Substitutions in a minibinder against an EF-hand domain-containing protein

The target was an EF-hand domain-containing protein from Nephilidae.

Target sequence: MAISKDRPKDLEDTFDIMCETNQSVDGKLSVANVKKWFRHAEVVGLATGINDKDVENAFTKVSKDKKSVDFEEFKKMVENLARSRKSDPNDLFAQLSLTVPPAVQEAIDSMKENVETL

Starting binder sequence: NSEKRAVKKFSELGFPAEDYDSVAEKYMDFLKKSLKVIEKMKKKGKSSKEYEKMKKNFEIALIVFKRFFL

Computed backbone of the complex, before any changes:
Amino acid sequence: MAISKDRPKDLEDTFDIMCETNQSVDGKLSVANVKKWFRHAEVVGLATGINDKDVENAFTKVSKDKKSVDFEEFKKMVENLARSRKSDPNDLFAQLSLTVPPAVQEAIDSMKENVETL
Amino acid sequence: NSEKRAVKKFSELGFPAEDYDSVAEKYMDFLKKSLKVIEKMKKKGKSSKEYEKMKKNFEIALIVFKRFFL
Repeated sequence: MAISKDRPKDLEDTFDIMCETNQSVDGKLSVANVKKWFRHAEVVGLATGINDKDVENAFTKVSKDKKSVDFEEFKKMVENLARSRKSDPNDLFAQLSLTVPPAVQEAIDSMKENVETL
Repeated sequence: NSEKRAVKKFSELGFPAEDYDSVAEKYMDFLKKSLKVIEKMKKKGKSSKEYEKMKKNFEIALIVFKRFFL
């Protein structure tokens, strides 16, 4: 099932959901999708000191096609970001894995308007 | 632990429950109600942007159900 029993599995499951909910056809995420996820998870923001440019640089460093990342490339960019912050990558993995996918939240909110106004 | 994470994630989506089975039931009930709304929209006649949007959102929500509960 999609529910993971360890941290790398939880992140992989979340990554796959992000791909599916963004209608990815190749199991990869664009830099725009990654930035949206990181902002929603509050990995990007004033509290962390990580900005969109930091995410873009980490993305470009790992992406073979410079347009998208598969899961292994994504995991590597998160590890690189954690290392540059001198922090444990498992903390970032957990933070990203707790994120409600923005596309799912938007879909649920929109549907609730129709269900609740019957 | 995996079940507790699902309960937490679904609470954030607006489906608070005490345990995994209860959250699955609440979410499934929401999907069933949503499907009824989609069927009513279909009966209003031709495809509309609202109908197509509701169908798209339902498919996204169904992906989440399959990933966490199936």

All structures and effects reported here are computed predictions, plausible but not confirmed by measurement.

Trial 1. Three binder substitutions, E to R at position 12, V to A at 37 and R to H at 67, left predicted affinity about the same. Position 12 still only grazed target Q105, and alanine loosened the packing against target N114, V115 and L118. Histidine stayed against target I17 and replaced the salt bridge to target E20 with a hydrogen bond, perhaps an adequate substitute. The starting design remained the parent.

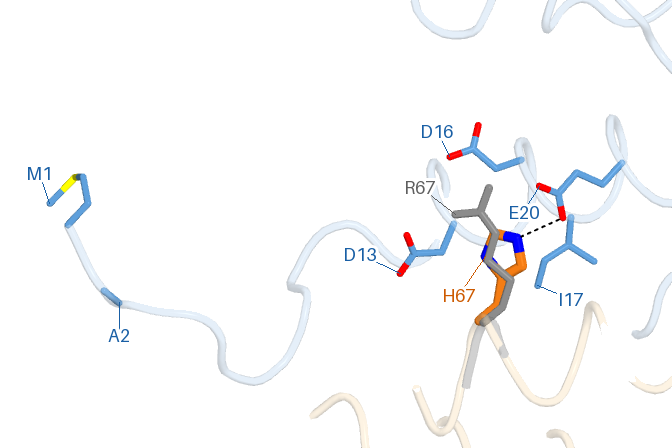
R to H at position 67 near target D13, D16, I17 and E20, with the old side chain gray, the new one orange and target residues blue. Only one of the repeated predictions is pictured each time, with dashes for its possible hydrogen bonds; the description keeps to bonds found in a majority of the models.

Trial 2. F to L at position 30, in the binder's second helix, had little predicted effect on binding and was not kept. Phenylalanine had lain against target I108, M111, K112 and V115, whereas leucine reached only M111 and K112. Binder M54, N57 and F58 also lost contact with M111, so the contacts did not explain the tolerance.

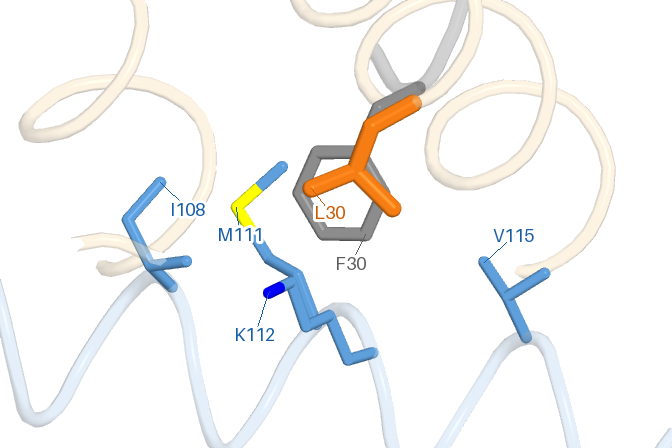
F to L at position 30, with target I108, M111, K112 and V115.

Trial 3. With L to M at position 13, in the first helix, predicted affinity was essentially unchanged. Methionine kept the contact with target V100 and the backbone hydrogen bond to target K112, while trading target Q105 for I108. A flexible hydrophobic residue of similar size apparently served equally well. The parent retained leucine.

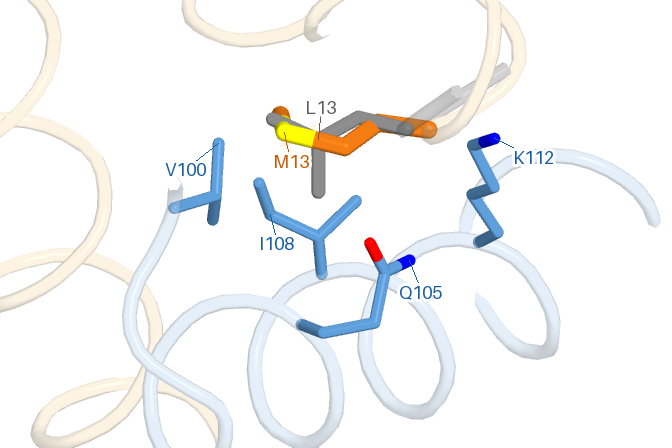
L to M at position 13, with the old binder laid onto the new pose beside target V100, Q105, I108 and K112.

Trial 4. M to Q at position 41, N to W at 57 and F to V at 58 were together predicted to impair binding severely. The parent's residues had touched target N114, A107, S110 and M111, but the variant could not be placed reliably on the target. Crowding by tryptophan or lost hydrophobic bulk could have been responsible, and none of the three was kept.

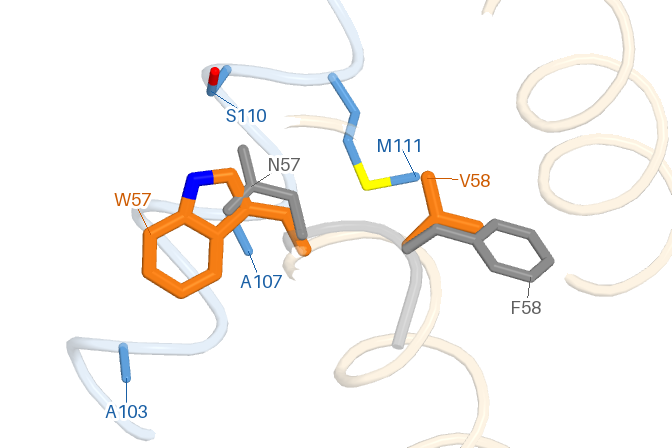
N to W at position 57 and F to V at 58, laid onto the earlier pose beside target A107, S110 and M111.

Trial 5. N to D at position 57, in the third helix, was predicted to improve binding, and this variant became the parent. Like asparagine, aspartate rested against target A107 and M111 and hydrogen-bonded to target S110. Its carboxylate may have been a better acceptor for the serine hydroxyl. Elsewhere, binder L13 gained target I108 but lost its bond to K112, and binder F58 and A61 moved off M111.

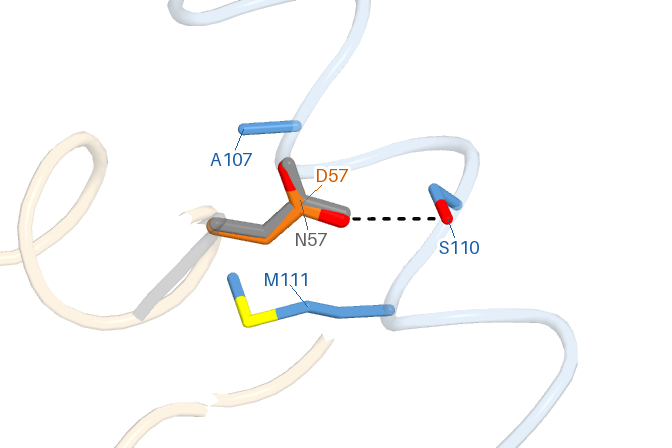
N to D at position 57, with target A107, S110 and M111.

Trial 6. Predicted affinity was lower after W replaced L at position 13, so leucine stayed. Tryptophan kept target V100, V104 and I108 and regained the backbone bond to K112, but lost Q105. Binder F30 also lost target I108. Since methionine had been tolerated, the large, rigid ring probably fitted this patch less well.

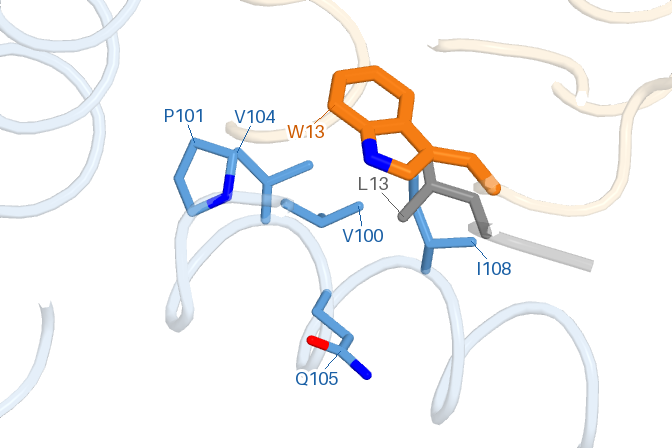
L to W at position 13, with target V100, V104, Q105 and I108.

Trial 7. Combining K to R at position 8, K to E at 56 and R to S at 67 gave much lower predicted affinity, and the set was discarded. Position 8 had no lasting target contact in either form. Glutamate lost lysine's contact with target Q23, serine lost the salt bridge to target E20, and the binder shifted. Both changes removed positive charge near an acidic target helix, though their effects could not be separated.

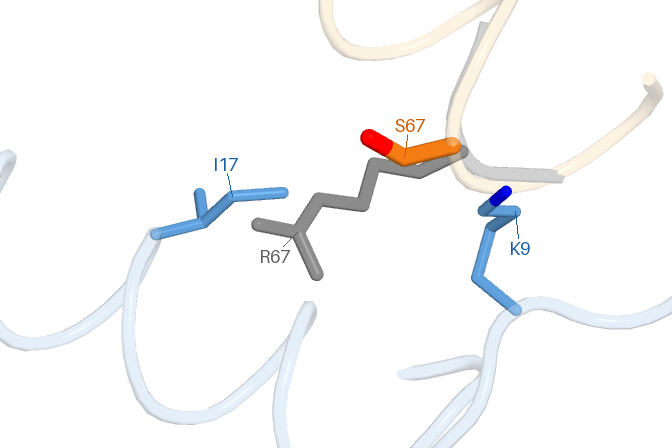
R to S at position 67, with the old binder laid onto the new pose beside target K9 and I17.

Trial 8. R to M at position 67 alone was predicted to impair binding greatly, and arginine was retained. Methionine still touched target I17 but could not pair with target E20. Together with the histidine and serine variants, this suggested that position 67 needed a polar side chain long enough to bond with E20.

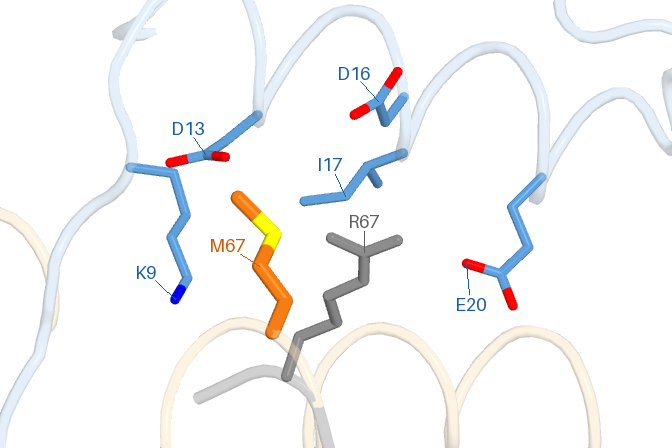
R to M at position 67, with target D13, D16, I17 and E20.

Trial 9. D to G at position 57 lowered predicted affinity sharply and was rejected. Glycine made no hydrogen bond to target S110 and scarcely reached target A107 and M111. Those losses, perhaps with glycine's tendency to destabilize helices, were the likely cause.

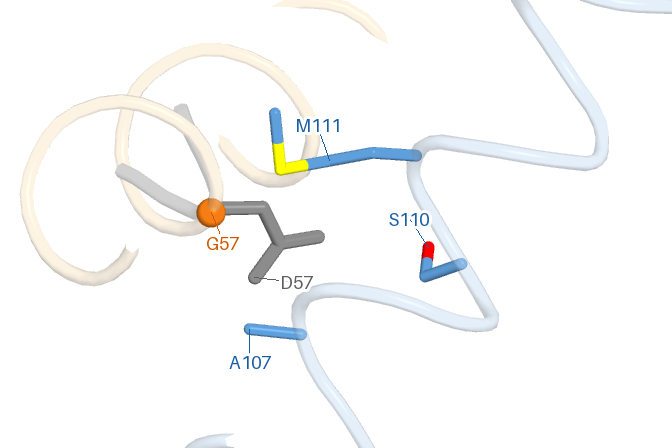
D to G at position 57, with target A107, S110 and M111.

Trial 10. Y to F at position 27, in the second helix, was predicted to impair binding and was dropped. Both rings lay against target I108, and the tyrosine hydroxyl had shown no bond to the target. The contacts offered no clear explanation.

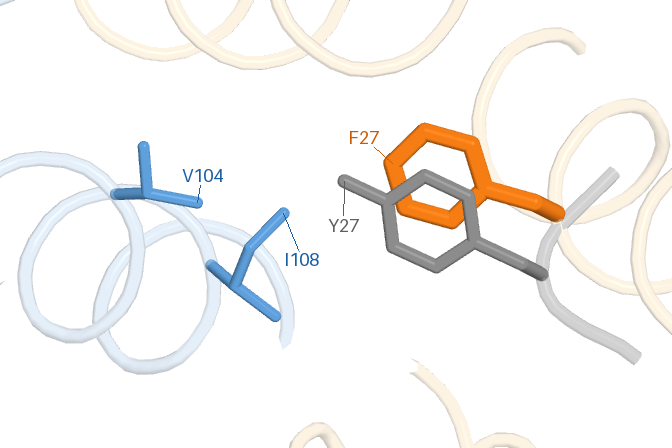
Y to F at position 27, with target V104 and I108.

Trial 11. E to R at position 12, V to A at 37 and I to L at 63 together reduced predicted affinity, so the parent stood. Arginine gained a hydrogen bond to the backbone of target L98, while alanine lost target N114. Leucine kept target E20 but lost T21, as did binder I60. The first two substitutions had been tolerated in trial 1, which cast suspicion on position 63 without isolating it.

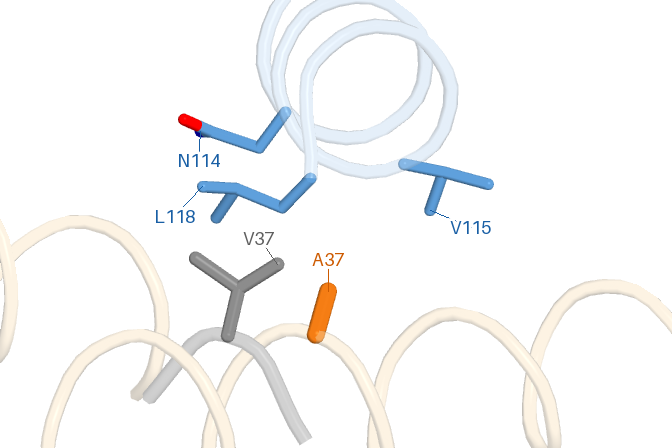
V to A at position 37, with target N114, V115 and L118.

Trial 12. Predicted affinity was higher with K to F at position 9, in the first helix, and the substitution was carried forward. Lysine had hydrogen-bonded to the backbone of target S97 and L98. Phenylalanine instead settled against V100 and P101 in a target loop, where covering nonpolar surface was probably worth more. Binder R5 also gained a salt bridge to target D13 and a hydrogen bond to target T14.

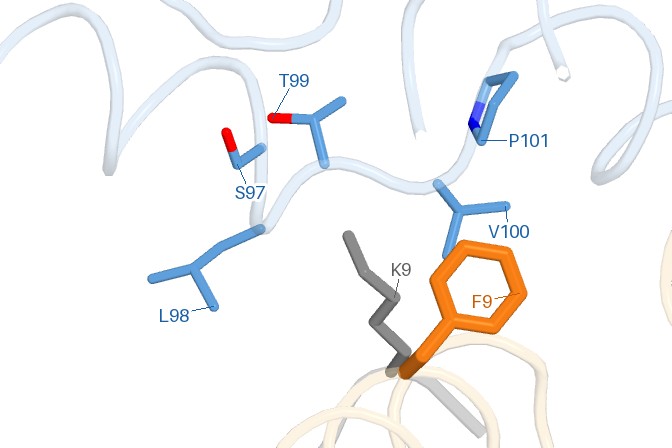
K to F at position 9, with target S97, L98, V100 and P101.

Trial 13. S to K at position 2, E to K at 3 and E to K at 12 were jointly predicted to improve binding, giving a new parent. Positions 2 and 3 made no persistent target contact before or after. At position 12, glutamate had only brushed target L98, V100 and Q105, whereas lysine hydrogen-bonded to the L98 backbone. Added positive charge may have suited the acidic target, but arginine had made the same bond in trial 11 with no net benefit, and no single substitution could be credited.

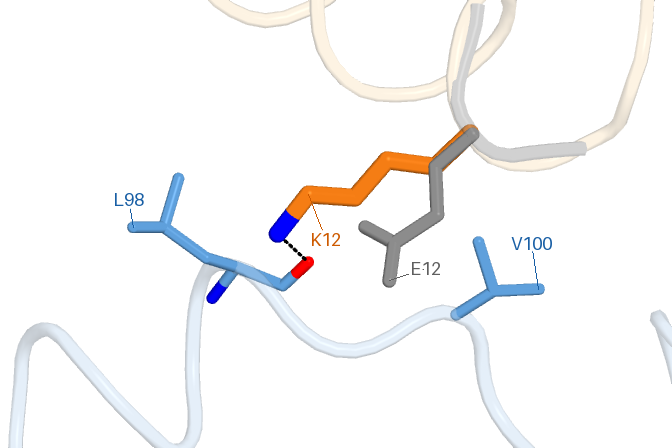
E to K at position 12, with target L98 and V100.

Trial 14. K to E at position 12, F to Y at 15 and Y to N at 27 caused a large fall in predicted affinity and were not adopted. Glutamate gave up the bond to target L98. Tyrosine, in the loop after the binder's first helix, kept target K112 but lost I108, and asparagine lost I108 too. Removing two aromatic contacts from this hydrophobic residue plausibly contributed.

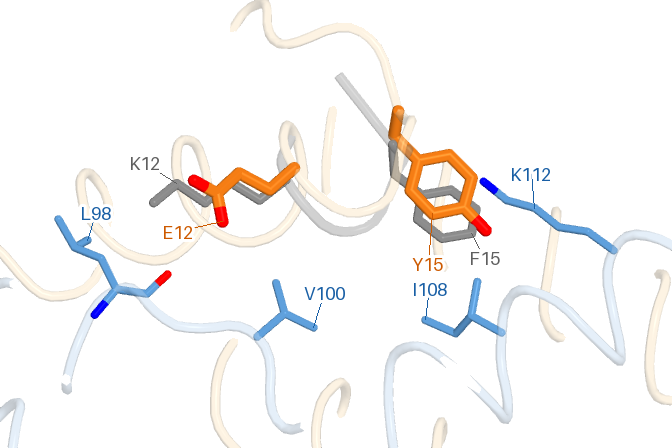
K to E at position 12 and F to Y at 15, with target L98, V100, I108 and K112.

Trial 15. Y to F at position 27, K to E at 43 and A to G at 61 made no appreciable difference to predicted binding, and the parent was unchanged. Phenylalanine still met target I108, position 43 remained without steady contact, and glycine weakened the packing on target M111. The contacts did not show why the penalty seen in trial 10 was absent.

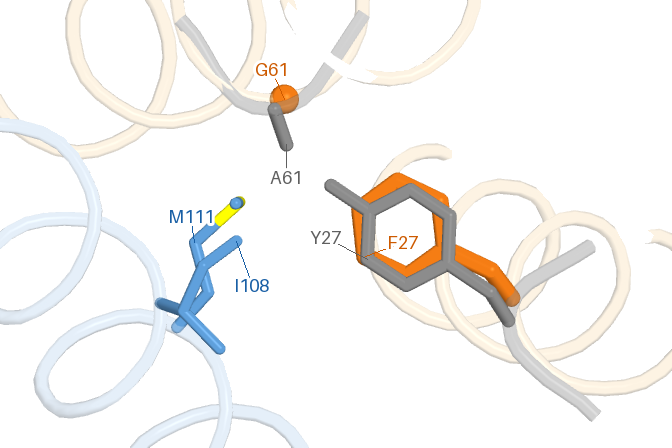
A to G at position 61 and Y to F at 27, with target I108 and M111.

Trial 16. V to A at position 37, now alone, left predicted affinity level and was not kept. Alanine lost target N114 and V115 but retained L118, and binder K40 gained a hydrogen bond to the L118 backbone. This edge of the interface appeared to tolerate a smaller side chain.

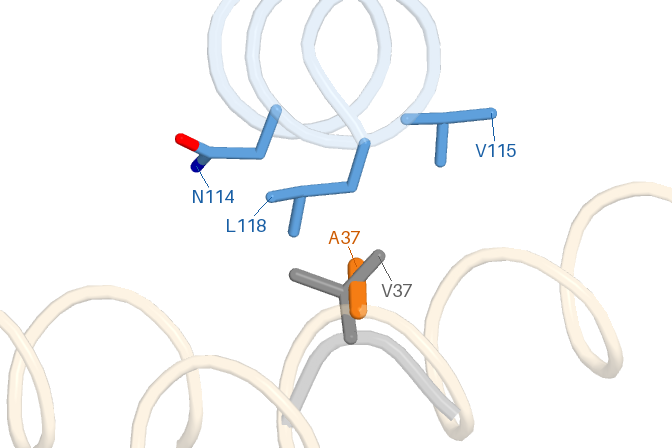
V to A at position 37, with target N114, V115 and L118.

The best design came from trial 13 and carried S to K at position 2, E to K at 3, K to F at 9, E to K at 12 and N to D at 57. Its interface was modelled with confidence, and its predicted affinity was much higher than that of the starting design.

Final binder sequence: NKKKRAVKFFSKLGFPAEDYDSVAEKYMDFLKKSLKVIEKMKKKGKSSKEYEKMKKDFEIALIVFKRFFL

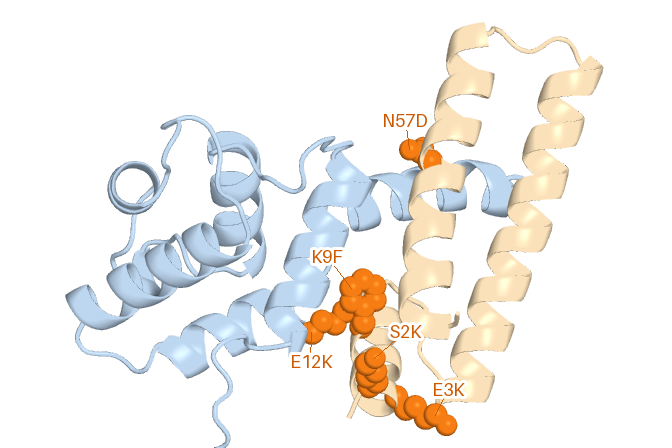
The final complex, with the target pale blue, the binder pale orange and side chains that differ from the start as orange spheres.

Overall, the predictions favored hydrophobic cover of the target surface from V100 to V115, supported by specific polar contacts. On the binder, this meant phenylalanine at position 9 against target V100 and P101, leucine or methionine at 13, and aromatic residues at 15 and 27 against target I108, with tyrosine the safer choice at 27. Binder F30, M54 and F58 surrounded target M111, while I60 and V64 covered target V104. Positions 30 and 37 accepted smaller hydrophobic residues.

The clearest polar preferences were aspartate at binder position 57, facing target S110, and arginine at 67, which finally paired with target D13, D16 and E20. Binder R5 engaged target D10 and D13, and lysines at 2, 3 and 12 were favored as a group. The predictions argued against tryptophan at 13, glycine at 57 and a residue at 67 unable to bond with E20. With less certainty, they also disfavored tryptophan at 57 and the loss of aromatic contact with target I108.